The binder covered a largely helical surface of an HTH arsR-type domain-containing protein from Pseudomonadota. Helices near the target's N-terminus met a long, later helix there, presenting aromatic and aliphatic side chains edged by charged ones.

Target sequence: MQADPLDTTYRALGDPSRRAMLQHLAHSRSLTVSELAAPLPIALPTVLKHLGVLERAHLVCRKKTGRTVMVTLAPAAMAEAMAWLERTEKFWTSRLDRLAETIPTARSPVLSPPTKESS

Starting binder sequence: SDKEELKKLIKELVKAVKNGADKDELKKIKEKMKKVMDKMEGFGDEYFADFFDFFFDTAVVFAEIIKAQQ

Predicted structure:
């Protein structure tokens, strides 16, 4: 059984705006949705959609502080990062190993132009 | 071999991320990986290169999260 590098965490971080949101939260304990949206060149409804994606990946959570909804990194974000790194390392190294086993050195003799064979 | 070098660099990148390495250190590893992957272009495909770019961008974000939590 192999780890899937296209898991929810990997897909959640495929978008540059979502990566920027996480980086912003890594340097700040909590931010309002407006603060998180302010440096991004996207509309507020799109930011809310991105937050949903990140929440489903267990990377962020929202919590109410008084009358304000604050966004923070989720408690599980570190564990998700570590698990993802381990799964992805295994996927890459296993794929490279299997590539050697399933594709014989095609670059060696097969890539040479076959000028000696007659039709 | 190029495949063994790339495997070594993947492990090096993962270890650096787990230690909260800054972006400049991660970029140096990325550049080494891209040079090796360029030599392997005849055996790789564009899908493989796209996965590498997403892997690296994700790794950078996680390195920053790990560093901030230290």
């Amino acid at each position: 059984m192999q780890a899937d590098p296209l898991d929810t965490t990997y897909r959640a971080l495929g978008d540059p705006s979502r990566r920027a949101m996480l980086q912003h939260l890594a340097h700040s304990r909590s931010l309002t949705v407006s603060e998180l949206a302010a440096p991004l060149p996207i509309a507020l409804p799109t930011v809310l959609k991105h937050l949903g994606v990140l929440e489903r990946a267990h990377l962020v959570c929202r919590k109410k502080t008084g009358r304000t909804v604050m966004v923070t990194l989720a408690p599980a974000a570190m564990a998700e990062a570590m698990a993802w790194l381990e799964r992805t390392e295994k996927f890459w190294t296993s794929r490279l190993d299997r590539l050697a086993e399933t594709i014989p050195t095609a670059r060696s003799p097969v890539l040479s132009p076959p000028t000696k064979e007659s039709s | 071999s190029d495949k063994e070098e790339l495997k070594k660099l993947i492990k090096e990148l993962v270890k650096a991320v787990k230690n909260g390495a800054d972006k400049d250190e991660l970029k140096k590893i990325k550049e080494k990986m891209k040079k090796v992957m360029d030599k392997m272009e005849g055996f790789g495909d564009e899908y493989f290169a796209d996965f590498f770019d997403f892997f690296f961008d994700t790794a950078v974000v996680f390195a920053e999260i790990i560093k901030a939590q230290q």

This 70-residue minibinder laid helix 1 along the target's long helix, from Met82 to Ala100, while helix 3 ran from the target's Trp92 past Trp84 to Gln23. All structures and all effects of sequence changes came from a prediction model, and none was measured.

The first mutant combined V17A in helix 1 with V61T and E64A in helix 3, and the predicted outcome for target engagement was an improvement. Ala17 still reached the target's Leu85. Thr61 gave up valine's contact with the target's Arg19, but its hydroxyl took over the hydrogen bond to Gln23 from Glu64. Binder Ile65 also gained the target's Leu22 and Ala77. No change could be credited alone, and all three entered the incumbent, the best design so far.

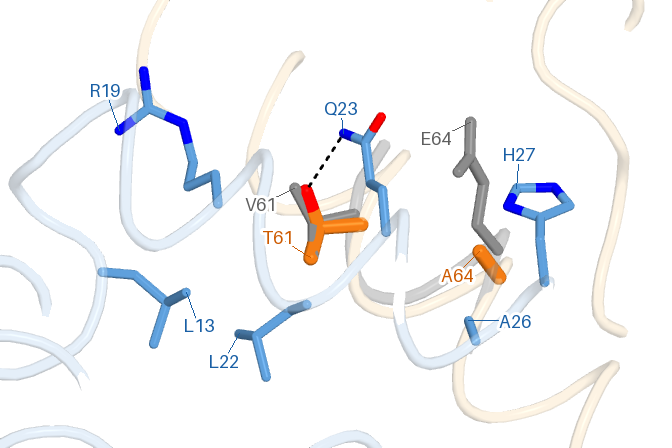
V61T and E64A near the target's Arg19, Leu22, Gln23 and Ala26, with old side chains gray, new ones orange and target residues blue. The close-ups each come from a single predicted structure, whose polar contacts are dashed; the description keeps to bonds found in a majority of the models.

The prediction placed A59R, in helix 3, far below the incumbent. Alanine had only grazed the target's Trp84 and Leu85. Arginine leaned on Leu85, while binder Phe51 lost the target's Tyr10 and binder Phe62 lost its Leu59. A long, charged side chain probably crowded this nonpolar patch, and Ala59 stayed.

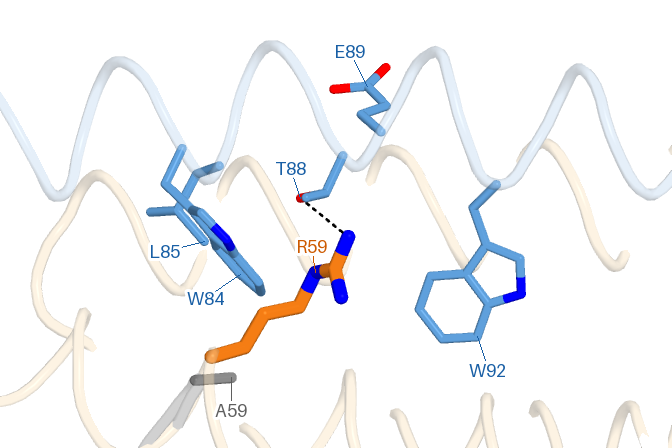
A59R beside the target's Trp84, Leu85 and Thr88.

T58A, one position earlier, seemed to help predicted binding. Threonine had touched the target's Leu13 and Trp84, whereas alanine kept only Trp84, and binder Lys18 gained the target's Glu86. Removing a branched, polar side chain may have let the helix settle against the tryptophan ring. The change was carried forward.

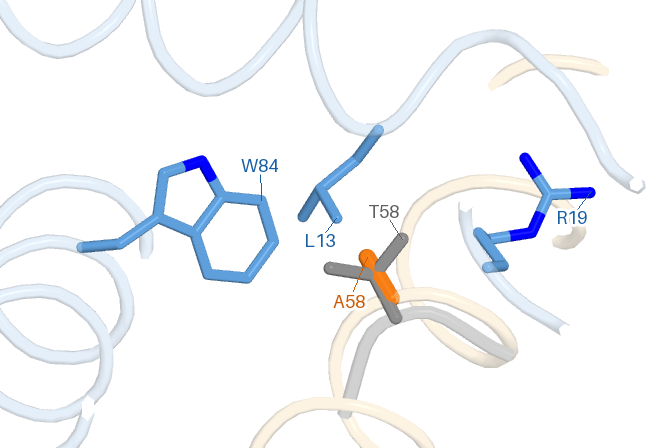
T58A with the target's Leu13, Arg19 and Trp84.

The loop mutant E41Q was classified as neutral for predicted affinity. Neither glutamate nor glutamine made lasting contact with the target, so the charge had no evident partner to lose. The incumbent stood.

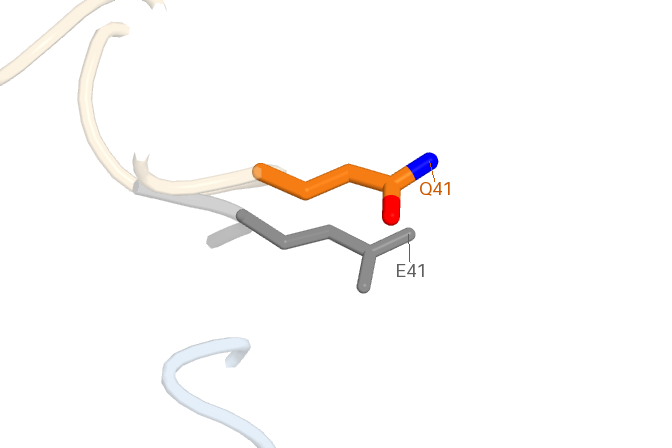
E41Q, with no target residue close enough to be drawn.

All told, the mutant carrying K18F in helix 1 and F51L and F55L in helix 3 was expected to bind more weakly. Phe18 kept the target's Met82 and Leu85 but could not replace lysine's salt bridge to Glu86. Leu51 lost the target's Tyr10, and Leu55 traded Trp84 and Thr88 for Trp92. Binder Gln69 also lost hydrogen bonds to the target's backbone. The blame could not be divided, and all three changes were dropped.

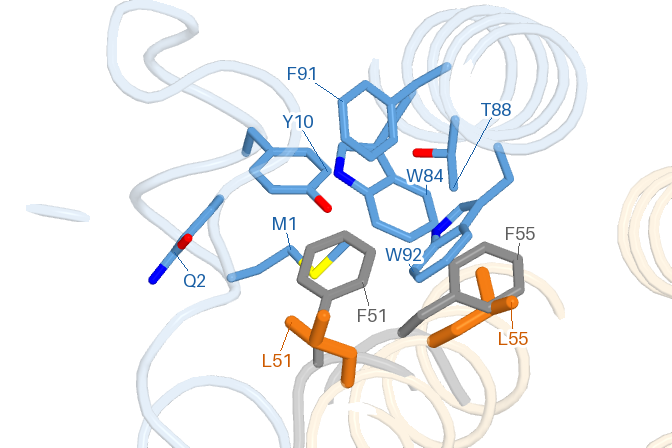
F51L and F55L among the target's Tyr10, Trp84, Thr88 and Trp92.

The model said that F48M, in helix 3, left the interface intact. Methionine preserved phenylalanine's contact with the target's Trp92 and added Arg95. A flexible nonpolar chain apparently could stand in for the ring here, but without a gain Phe48 was retained.

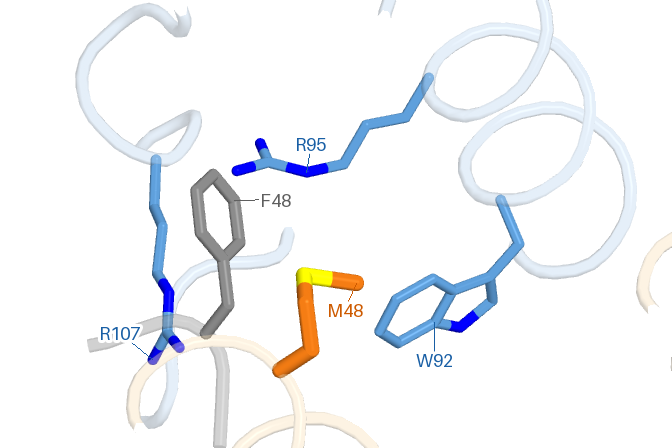
F48M next to the target's Trp92 and Arg95.

For K18S, in helix 1, the predicted result was no change in engagement. Lysine had lain across the target's Met82 and Leu85 and paired with Glu86, while serine merely brushed Leu85. That salt bridge therefore appeared dispensable, as exposed ion pairs often are. The incumbent kept Lys18.

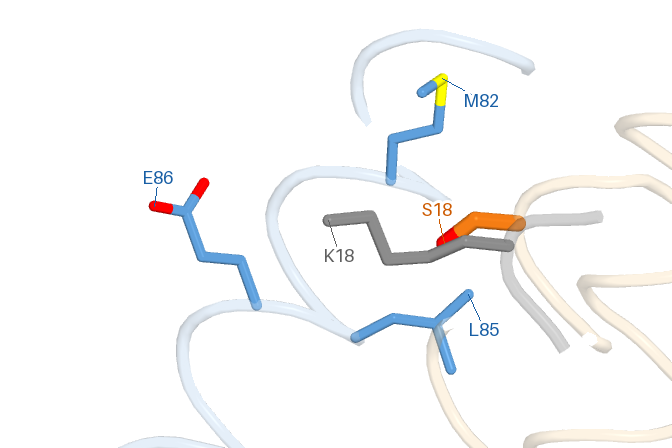
K18S with the target's Met82, Leu85 and Glu86.

F52L, in helix 3, was placed above the incumbent by the prediction. Neither residue held a persistent contact with the target, although Phe52 had met its Trp92 in the starting design. Elsewhere, binder Phe51 gained the target's Thr88 and Phe62 gained Leu85, while binder Ile10 lost Trp92. The benefit was presumably indirect, perhaps from a small shift in how helix 3 sat. Leu52 joined the incumbent.

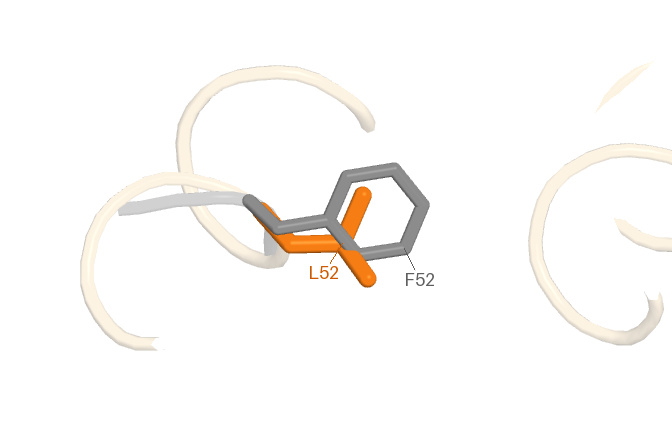
F52L, with no target residue near enough to appear.

Together, V14I in helix 1, D45E in the loop and F55Y in helix 3 seemed to hurt predicted binding. Ile14 matched valine's contacts with the target's Leu85 and Glu89. Glu45 lost aspartate's salt bridge to the target's Arg95 and its contact with Leu99. Tyr55 added the target's Tyr10 and Trp92, but binder Phe51 lost Thr88 and Phe54 lost Trp84. Either the broken ion pair or the added hydroxyl could have been costly; none of the changes was isolated or kept.

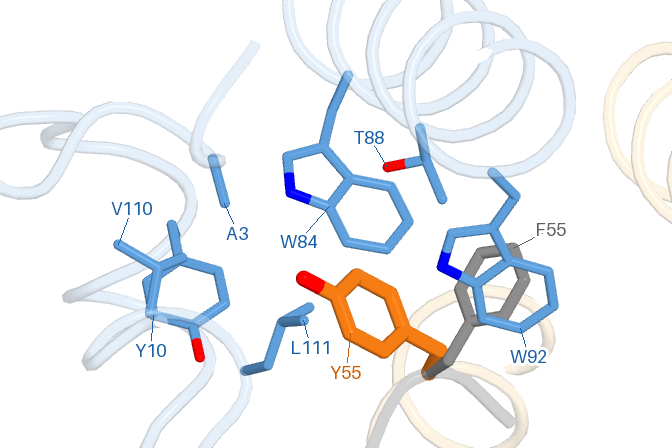
F55Y among the target's Tyr10, Trp84, Thr88 and Trp92.

Taken alone, F51L was classed as reducing predicted affinity. Phenylalanine had spanned the target's Tyr10, Thr88 and Trp92, whereas leucine reached only Phe91 and Trp92. Binder Phe48 also lost Trp92, and Phe62 lost Leu85. Leucine had missed Tyr10 in the earlier triple mutant too, suggesting that a broad ring was needed to bridge these target helices. Phe51 remained.

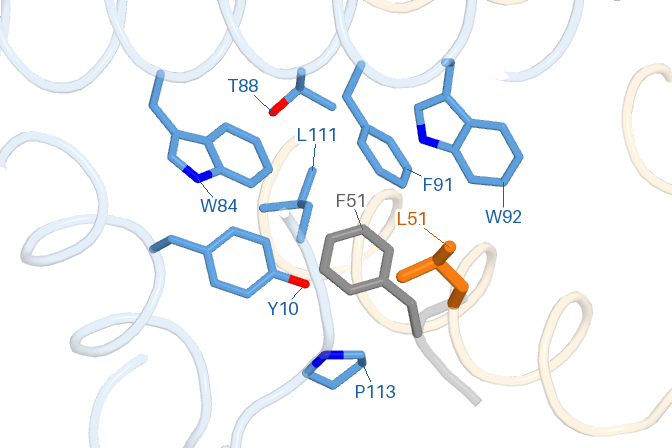
F51L with the target's Tyr10, Thr88, Phe91 and Trp92.

Overall, the K7I mutant in helix 1 was predicted to bind no differently. Isoleucine kept lysine's contacts with the target's Thr93, Leu96 and Asp97, without the salt bridge. Binder Lys3 gained a hydrogen bond to the backbone of Asp97, and binder Glu4 no longer sat near that like charge, which may have compensated. The change was not adopted.

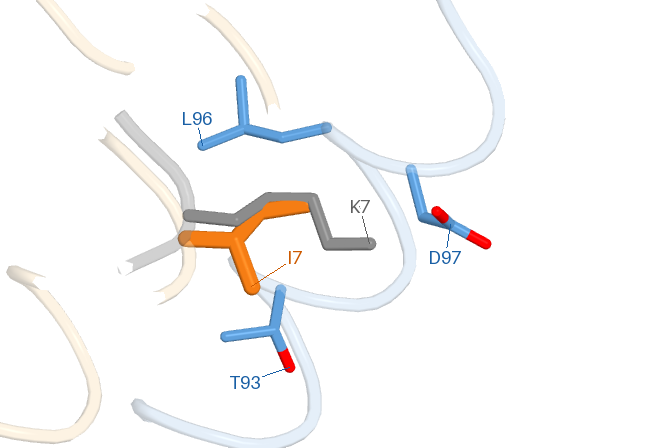
K7I against the target's Thr93, Leu96 and Asp97.

According to the model, K7Q preserved the interface. Glutamine still lay against the target's Thr93 and Leu96, and replaced the salt bridge with hydrogen bonds to Asp97 and the backbone of Thr93. A neutral amide seemed an adequate substitute, and the incumbent was unchanged.

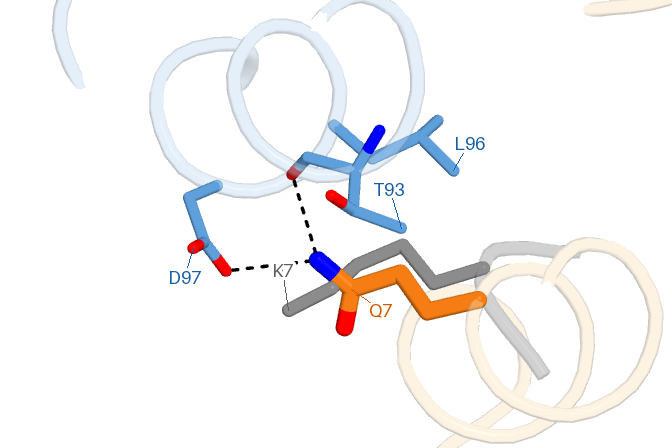
K7Q facing the target's Thr93, Leu96 and Asp97.

The outcome of K7L for predicted engagement was a large loss. Leucine touched the target's Thr93 and Leu96 but, unlike lysine, isoleucine and glutamine, missed Asp97, which paired with binder Lys3 instead. Binder Phe51 also lost the target's Thr88. Since isoleucine was tolerated, shape seemed a likelier cause than lost charge, though the contacts hardly explained so large a drop. Lys7 stayed.

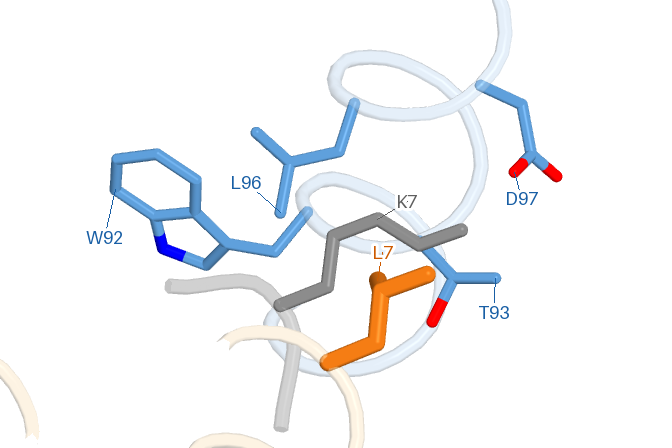
K7L near the target's Trp92, Thr93, Leu96 and Asp97.

I65S, in helix 3, fell far below the incumbent in the prediction. Isoleucine had filled a nonpolar site formed by the target's Leu22, Leu73 and Ala77. With serine, the model could not place the binder reliably, so no new contacts could be read. A small, polar side chain probably left that site unfilled, and the mutant was discarded.

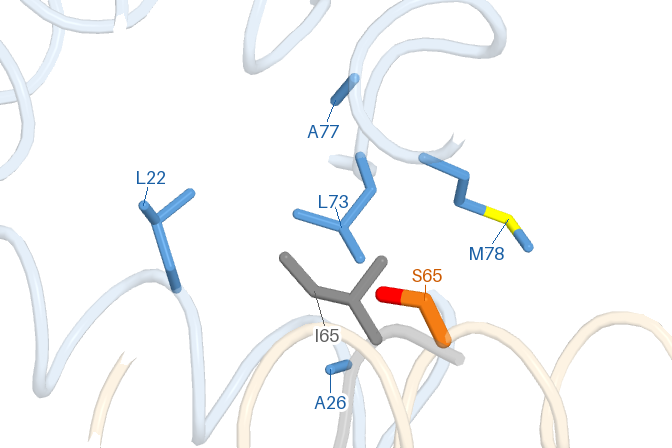
I65S by the target's Leu22, Leu73 and Ala77.

K11R, in helix 1, seemed not to matter for predicted binding. Lysine had touched the target's Glu89 and Thr93, and arginine kept only Glu89. Either long, positive side chain apparently suited this acidic edge, and Lys11 was retained.

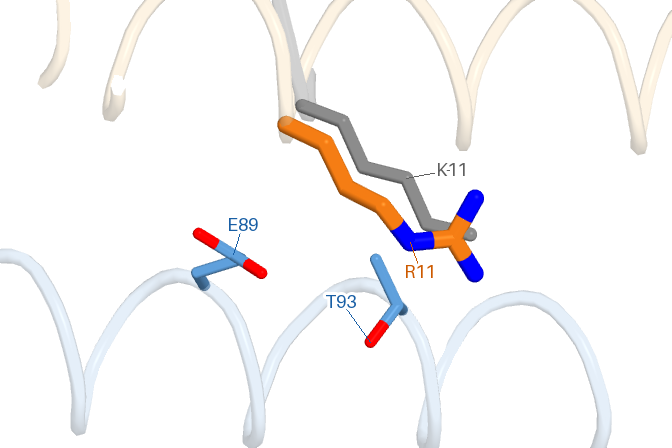
K11R alongside the target's Glu89 and Thr93.

F48M, now on the incumbent containing Leu52, was classified as lowering predicted affinity. Methionine still met the target's Trp92, this time without Arg95. Binder Ile10 and Phe55 gained Trp92, but the contacts that had arrived with F52L, from binder Phe51 to Thr88 and Phe62 to Leu85, disappeared. Positions 48 and 52 lay a helical turn apart, so the ring at 48 may have mattered more once its neighbor had shrunk. Phe48 was kept.

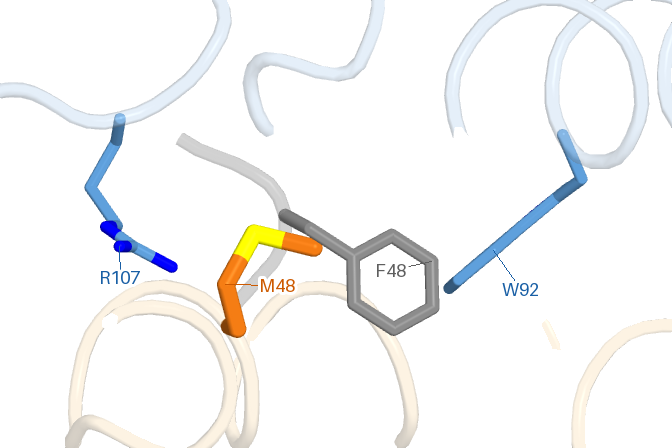
F48M with the target's Trp92 and Arg107.

On balance, K3H, at the start of helix 1, was expected to bind much as the incumbent did. Histidine touched the target's Ala100 as lysine had, while binder Asp45 gained contact with the target's Arg95 and Lys7 lost Leu96. This peripheral position seemed not to need a full positive charge. The incumbent stood.

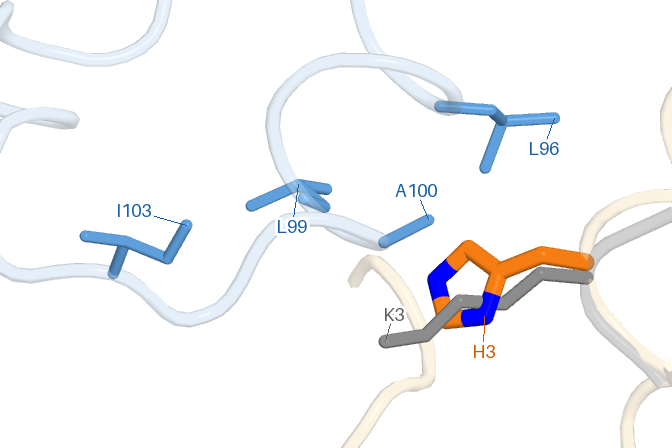
K3H near the target's Leu96, Leu99, Ala100 and Ile103.

The model indicated that K11R combined with A58T and A59S in helix 3 weakened the interface. Arg11 again lost the target's Thr93, Thr58 touched Leu13 instead of Trp84, and Ser59, like alanine, only skimmed Leu85. K11R alone had been neutral and T58A had helped, so the restored threonine was the likeliest cause, although serine was never tested separately. None was kept.

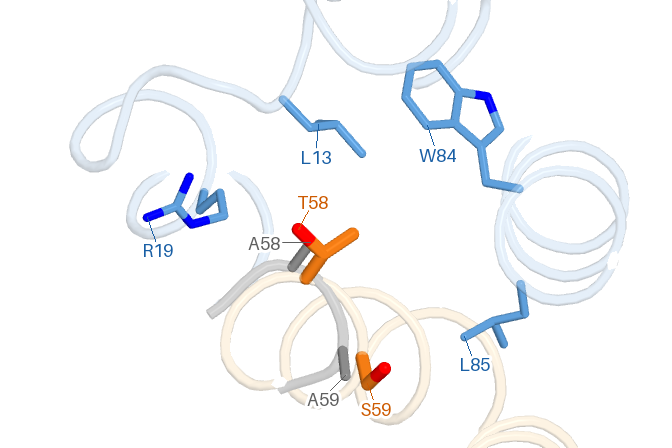
A58T and A59S near the target's Leu13, Trp84 and Leu85.

The best design overall carried V17A, F52L, T58A, V61T and E64A. It was predicted to bind far better than the start, with a confidently modelled interface.

Final binder sequence: SDKEELKKLIKELVKAAKNGADKDELKKIKEKMKKVMDKMEGFGDEYFADFLDFFFDAAVTFAAIIKAQQ

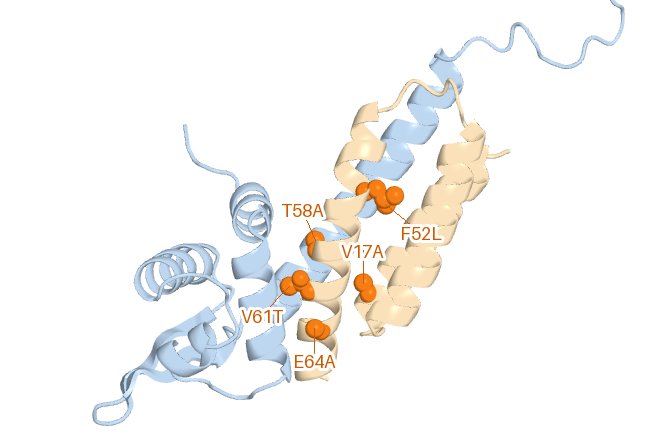
The final complex, with the target pale blue, the binder pale orange and side chains that differ from the start as orange spheres.

The predictions favored a binder whose helix 3 carried the nonpolar core of the interface. The clearest preferences were a bulky aliphatic residue at 65 for the target's Leu22, Leu73 and Ala77, and phenylalanine at 51 across its Tyr10, Thr88 and Trp92. Leucine was preferred at 52, and with it phenylalanine at 48. Binder Phe54, Phe55 and Phe62 surrounded the target's Trp84, though none was changed alone. Among these large side chains, alanine suited positions 58 and 59. Binder Thr61 offered a hydrogen bond to the target's Gln23, and Asp45 and Asp57 paired with its Arg95 and Arg19, but their separate contributions remained unknown.

Helix 1 was more forgiving, tolerating histidine at 3, arginine at 11, serine at 18, and isoleucine or glutamine at 7, so its salt bridges appeared individually dispensable. The predictions argued most strongly against arginine at 59, serine at 65 and leucine at 7, and also against leucine at 51, threonine at 58, and methionine at 48 once Leu52 was in place.